# Fitting an antibody to a YCII-related domain

How can an antibody grip a surface where small nonpolar side chains lie among exposed charges? Alanine and valine offer little area to cover, while burying a neighbouring aspartate or arginine costs energy unless a polar partner replaces the lost water. This site, a helical stretch with adjoining strand and loop residues, poses that problem. It belongs to a YCII-related domain-containing protein from Actinomycetes.

Target sequence: MRMAYFAVQYVYSSDAELVARVRPEHRVYLRSLVEAGSLKASGPYVGADRDSALLIFSADNVDQVRALVADDPMSVNDVLDSLTITEWNPLLGVFAS

Starting antibody Fv: VH: QVQLVQSGAEVKKPGSSVKVSCKASGGTLRNSAISWVRQAPGQGLEWMGRIILKSGTTNYAQKFQGRVTITADKSTSTAYMELSSLRSEDTAVYYCARSLDLFDGGPPIQIFRVWGQGTAVTVSS VL: DIQMTQSPSSLSASVGDRVTITCRASQSISSLLSWYQQKPGKAPKLLIYAASILRSGVPSRFSGSGSGTDFTLTITSLQPEDFATYYCQQHYSDPVTFGQGTKVEIK

Folding the sequences together gives this model.
């Protein structure tokens, strides 16, 4: 496998107006990553305690994922309280080979 | 979009100190590290150190350890670099540059997307 | 410290030429390499990060490649505005280090 998968979890700021203000630009950015093949899925968690989302990246290594996340308008505009990046091995389902 | 504006040019004597400011506008610095990079006339770029705004942590290149102090004032969104015991070889343009802290448990990603305009410092007798 | 060595130190080229600049790290830096363009009297400008990711707004004639120790910046059709000095930079470990620069001049 040339590429690996990475699960990225965003935790958004409690400032809902800030999140809403940046979300359009963020979605334009994510669509460009989908078109490039580096983002495979993205969406908010439903019913979570904090406003948060899962993003599934395909990249050569974790450093490339960190660089792509750093370019996200949510990162650039200080909209994220935290995030995690975890390499993910999809054994079953639509991402499995 | 964050912009960085630096203080003006300075002429200094050997043995003195200089303090250069770097003020941010158009956004927050909370998720930032501010690095200082200098460039002597006709020479390349040399990283001096950084400050991580959230934690206040500083990291200095060994060459400048003991002579450089990098600080920040969060209330004014301004970072400072002070270089002491100046010598003629410290004549350079001093830049501040912003990189992002992801808050992912790792170090700031030292990709310098935003730079100040530079501050010329001349050290001459 | 990780030394970054660029080749060549300078070159002369004509508008429309293909230009290749190389950068070699003294140890593996994974993909943690950026390329900057600098014009006289101006601050450096980020072109490429993570070895190969083109910054938004940078023309597609610029590309980067490589990983580990050997990296390349390519300009496929040199334009008048591309005459500048180019620097590579690693951020794999502190201290952050830059290559010595490659000056691209008009012939």

H: and L: mark the antibody's heavy and light chains, each numbered sequentially, and unprefixed residues belong to the target. Each step is compared with the reference, the best design so far. All structures and binding effects here are computed and would need confirming by experiment.

## 1. Heavy position 104

Grafting serine in place of H:Asp104 onto the reference is predicted to loosen its grip greatly. This CDR-H3 aspartate forms a salt bridge with Arg66 and rests against Leu83. The variant yields no reliable pose, but serine is shorter and uncharged, so losing the charge pair is a plausible cause.

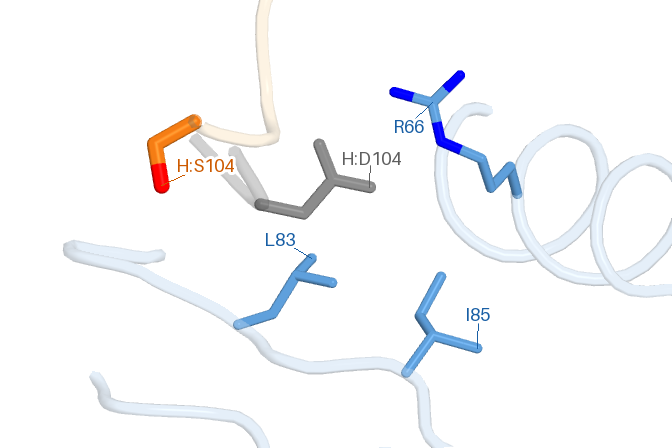
Serine in place of H:Asp104, overlaid on the earlier design's pose near Arg66, Leu83 and Ile85, with the old side chain gray, the new orange and target residues blue. Throughout, dashed lines are the polar contacts of just the one model drawn; the text follows the consensus of the predictions, so the two can differ.

## 2. Light positions 32 and 49

Consider phenylalanine in place of L:Leu32 together with leucine in place of L:Tyr49. The pair hurts predicted binding. In the reference, L:Leu32 of CDR-L1 touches Asp63, while the framework tyrosine lies against Ala67 and Asp71 and hydrogen-bonds to the latter. Leucine cannot make that bond, but with two changes and an uncertain pose, neither can be singled out.

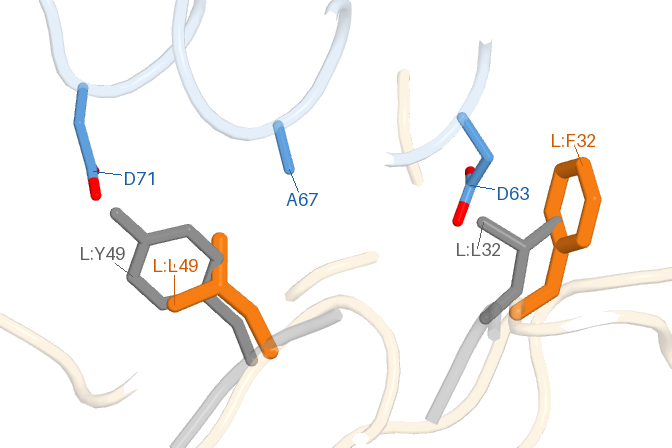
Phenylalanine in place of L:Leu32 and leucine in place of L:Tyr49, with Asp63, Ala67 and Asp71.

## 3. Heavy positions 102 and 107

Within CDR-H3, tyrosine in place of H:Leu102 plus methionine in place of H:Pro107 strongly disfavors modelled binding. The leucine nestles against Arg66, Val69 and Ala70, and the proline's backbone hydrogen-bonds to Arg66. The variant cannot be placed with confidence. A bulky ring may crowd the helix, or the loop may need proline's rigidity.

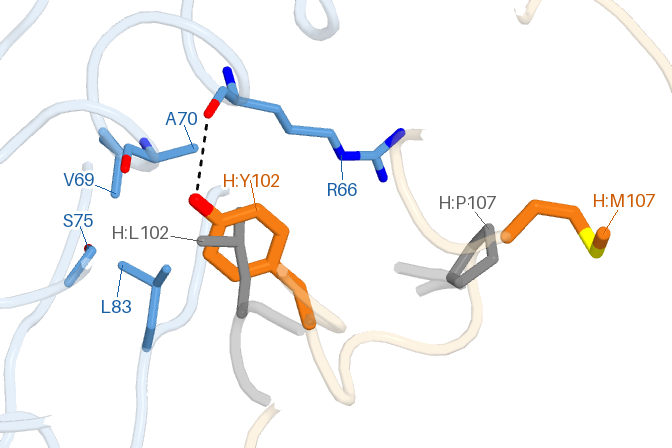
Tyrosine in place of H:Leu102 and methionine in place of H:Pro107, near Arg66, Val69 and Ala70.

## 4. Heavy position 31

In brief, the prediction for glutamine in place of H:Asn31 is much worse. This CDR-H1 asparagine hydrogen-bonds to the backbone of Ser75 and leans on Asp78. Glutamine carries the same amide one carbon farther out, which may spoil the bond's geometry, though no dependable pose emerges to check this.

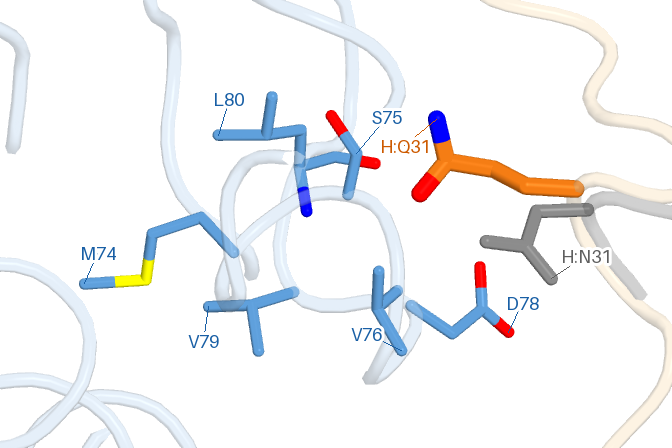
Glutamine in place of H:Asn31, near Ser75, Val76 and Asp78.

## 5. Heavy position 100

Relative to the reference, isoleucine in place of H:Leu100 seems to favor complex formation in the model. Leucine at this CDR-H3 position touches Ala70, Ser75 and Val76. Isoleucine keeps only Ala70, but H:Arg98 gains a hydrogen bond to the backbone of Val76. Branching closer to the main chain may help the loop settle differently. This design becomes the reference.

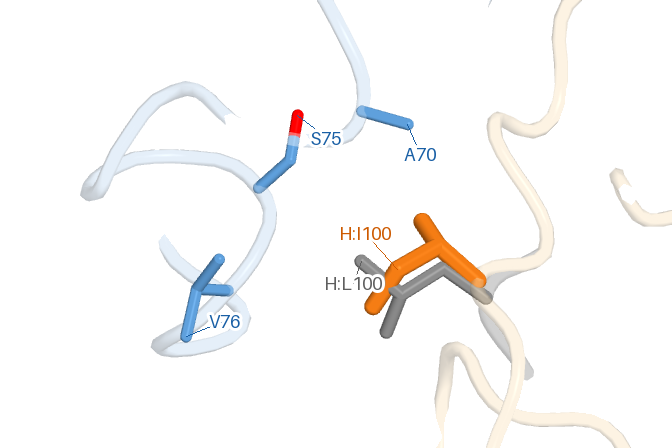
Isoleucine in place of H:Leu100, with Ala70, Ser75 and Val76.

## 6. Heavy position 109

Introducing valine in place of H:Ile109 tightens the predicted grip greatly. Isoleucine here in CDR-H3 meets Arg66, whereas valine meets both Arg66 and Ala70. H:Ile100 also reaches Ser75, and H:Ile111 reaches Ala67. Removing one carbon apparently lets the loop lie closer along the helix. The valine is carried forward.

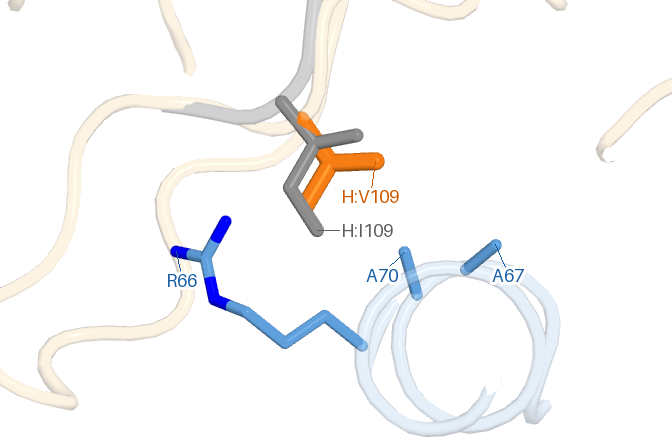
Valine in place of H:Ile109, with Arg66, Ala67 and Ala70.

## 7. Heavy positions 102 and 103

Take phenylalanine in place of H:Leu102 with tryptophan in place of H:Phe103. Together they severely hurt computed binding. In the reference, the leucine fits against Arg66, Val69 and Ala70, while its CDR-H3 neighbour only grazes Leu80, Asp81 and Leu83. The variant's pose is unresolved. Both aromatic replacements at 102 have fared badly, suggesting limited room, but neither is tested alone.

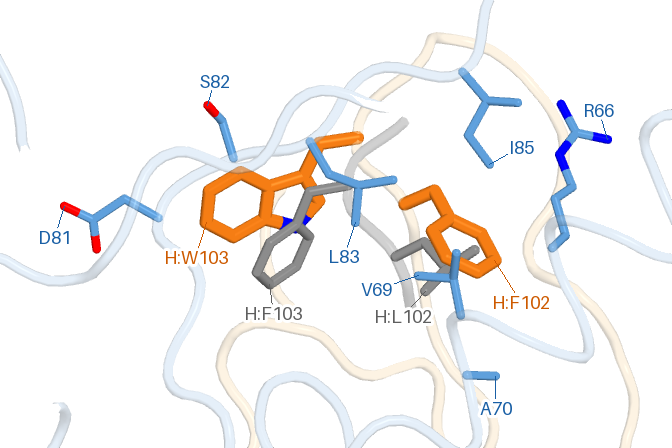
Phenylalanine in place of H:Leu102 and tryptophan in place of H:Phe103, near Arg66, Val69, Ala70 and Leu83.

## 8. Light position 91

Within CDR-L3, aspartate in place of L:His91 disfavors predicted binding. Neither side chain makes lasting contact with the target, and H:Arg30 even gains a salt bridge with Asp81. The contacts do not explain the decline.

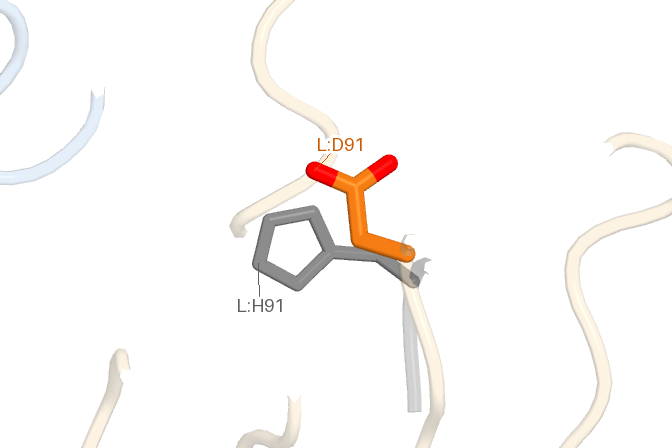
Aspartate in place of L:His91, with no target residue near enough to draw.

## 9. Light position 32

In a word, the forecast for lysine in place of L:Leu32 is worse. Lysine preserves leucine's contact with Asp63 and adds a salt bridge to it. That looks attractive, but an exposed charge pair may not repay the cost of shedding water and restraining a flexible side chain.

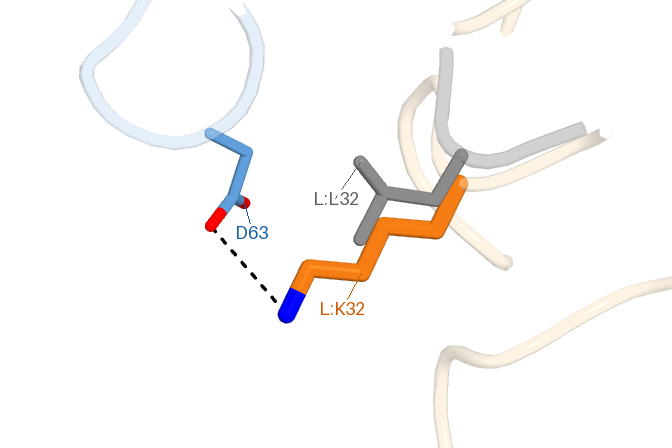
Lysine in place of L:Leu32, beside Asp63.

## 10. Light position 31

Compared with the reference, isoleucine in place of L:Ser31 seems to leave modelled complex formation about the same. The CDR-L1 serine just brushes Asn61, while isoleucine rests on Gln64, and the bridge from H:Arg30 to Asp81 appears again. A nonpolar group probably earns little against this polar edge. The serine stays.

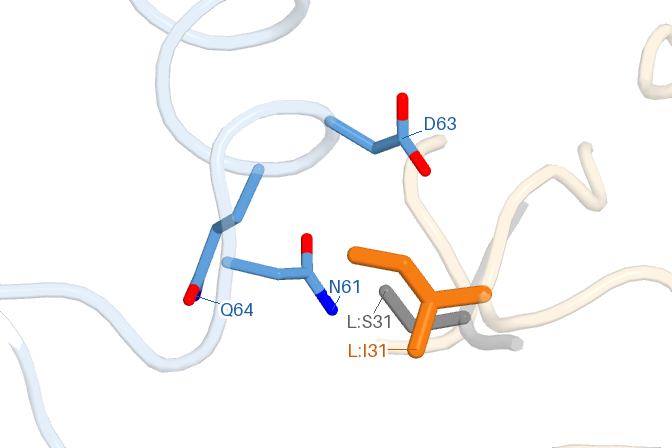
Isoleucine in place of L:Ser31, near Asn61, Asp63 and Gln64.

## 11. Light position 50

Grafting leucine in place of L:Ala50 onto the reference leaves its predicted grip essentially unchanged. The CDR-L2 alanine scarcely reaches Ala67, whereas leucine covers Gln64, Ala67 and Leu68. H:Val109 gains contact with Ala67, and L:Ser31 hydrogen-bonds to Gln64. However, H:Asp104 parts from Leu83 and L:Ile53 from Leu68. The gains and losses appear to cancel, and alanine is retained.

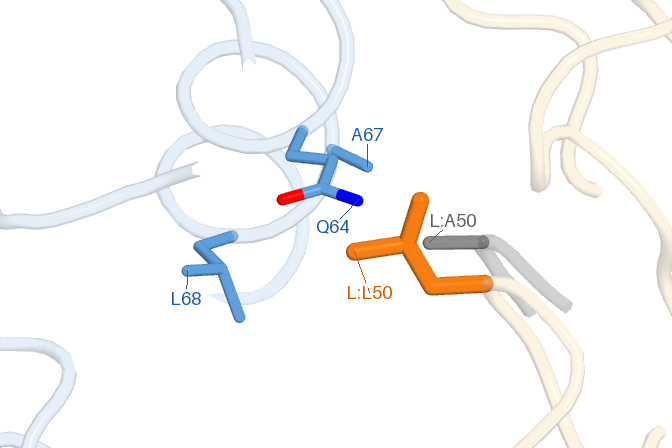
Leucine in place of L:Ala50, with Gln64, Ala67 and Leu68.

## 12. Heavy position 98

Now consider phenylalanine in place of H:Arg98. It hurts predicted binding badly. This arginine at the base of CDR-H3 has hydrogen-bonded to the Val76 backbone since step 5. Phenylalanine has no side-chain donor and finds no stable contact. The lost bond probably matters, and the arginine may also support the loop's shape.

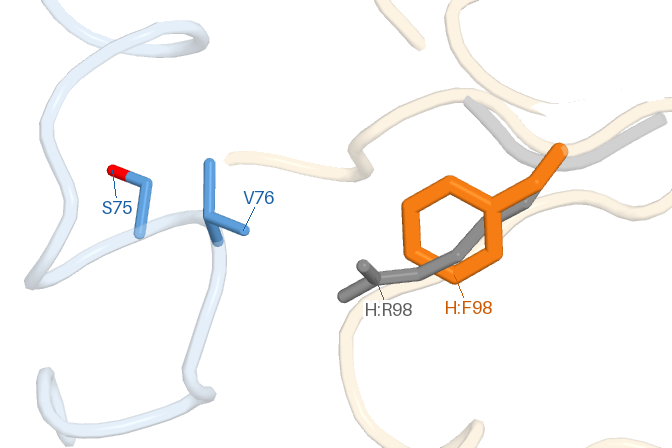
Phenylalanine in place of H:Arg98, near Ser75 and Val76.

## 13. Heavy position 113 and light position 32

Within the binding region, phenylalanine in place of H:Arg113 combined with lysine in place of L:Leu32 favors computed binding. The CDR-H3 arginine touches Asp71 and forms a salt bridge with it. Phenylalanine gives up the bridge but lies across both Ala70 and Asp71, while lysine again adds a bridge to Asp63.

Lysine alone set this same reference back in step 9, so the benefit likely comes from the ring covering Ala70, or from the two changes cooperating. Both enter the new reference.

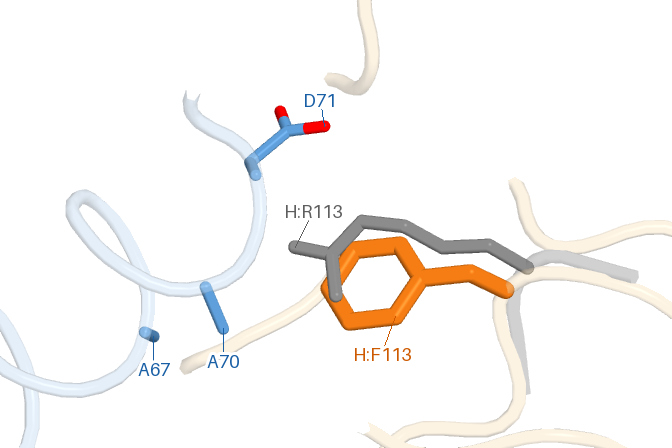
Phenylalanine in place of H:Arg113, with Ala67, Ala70 and Asp71.

## 14. Heavy position 104 and light position 53

Summed up, the prediction for tryptophan in place of H:Asp104 with tyrosine in place of L:Ile53 is far worse. Tryptophan spreads over Arg66, Leu83 and Ile85, and the CDR-L2 tyrosine adds Gln64 to isoleucine's contact with Leu68. Yet Arg66 loses both its salt bridge and its hydrogen bond with the H:Pro107 backbone. As in step 1, removing the arginine's charged partner is a likely cause, although the tyrosine may contribute.

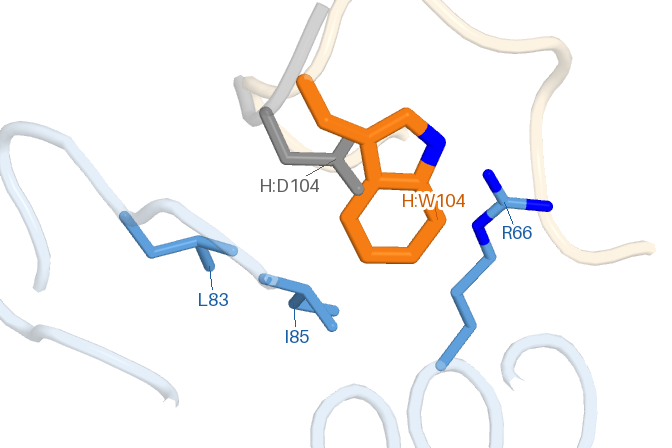
Tryptophan in place of H:Asp104, with Arg66, Leu83 and Ile85.

## 15. Heavy position 100

Relative to the reference, leucine in place of H:Ile100 seems to disfavor predicted complex formation. Both residues touch Ala70, so the contacts do not account for the difference. The result does agree with step 5, and isoleucine stays.

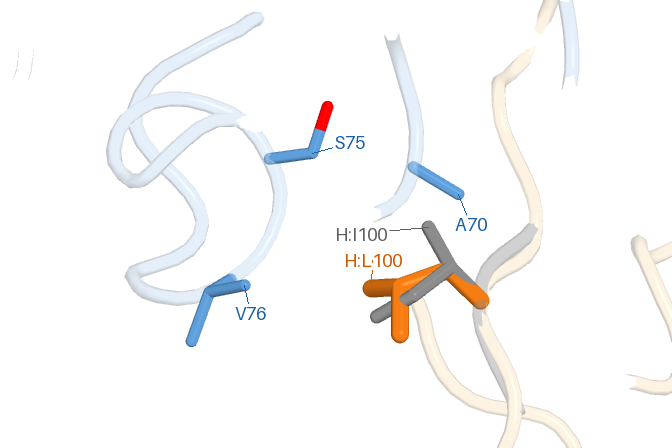
Leucine in place of H:Ile100, with Ala70, Ser75 and Val76.

## The resulting design

The best design overall comes from step 13 and carries H:Ile100, H:Val109, H:Phe113 and L:Lys32. It is predicted to bind far better than the starting antibody, with a confidently modelled interface.

Final sequence: VH: QVQLVQSGAEVKKPGSSVKVSCKASGGTLRNSAISWVRQAPGQGLEWMGRIILKSGTTNYAQKFQGRVTITADKSTSTAYMELSSLRSEDTAVYYCARSIDLFDGGPPVQIFFVWGQGTAVTVSS VL: DIQMTQSPSSLSASVGDRVTITCRASQSISSKLSWYQQKPGKAPKLLIYAASILRSGVPSRFSGSGSGTDFTLTITSLQPEDFATYYCQQHYSDPVTFGQGTKVEIK

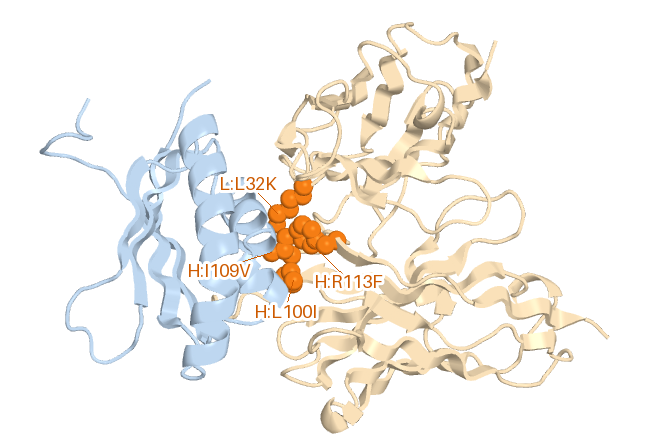
The whole final complex, with the target pale blue, the antibody pale orange and side chains that differ from the start as orange spheres.

## What this target wants

The predictions favor a close nonpolar fit around Ala70 and Ala67, supplied largely by CDR-H3. Compact aliphatic side chains suit H:Ile100, H:Leu102, H:Val109 and H:Ile111. A ring suits H:Phe113, at least alongside L:Lys32, which pairs with Asp63.

They also favor precise polar partners around that patch. Arg66 is met by the negative charge of H:Asp104 and the backbone of H:Pro107. The Ser75 and Val76 backbones take hydrogen bonds from the short amide of H:Asn31 and from H:Arg98. H:Thr28 and H:Arg30 engage Asp78, though neither is varied here, and L:Tyr49 hydrogen-bonds to Asp71.

The models argue against removing the charge at H:104 or the donor at H:98, lengthening H:31, or placing an acid at L:91. Aromatics at H:102 are suspect, on the evidence of paired changes only. Extra nonpolar bulk at L:31 or L:50 brings no predicted gain, and a new salt bridge is not enough by itself.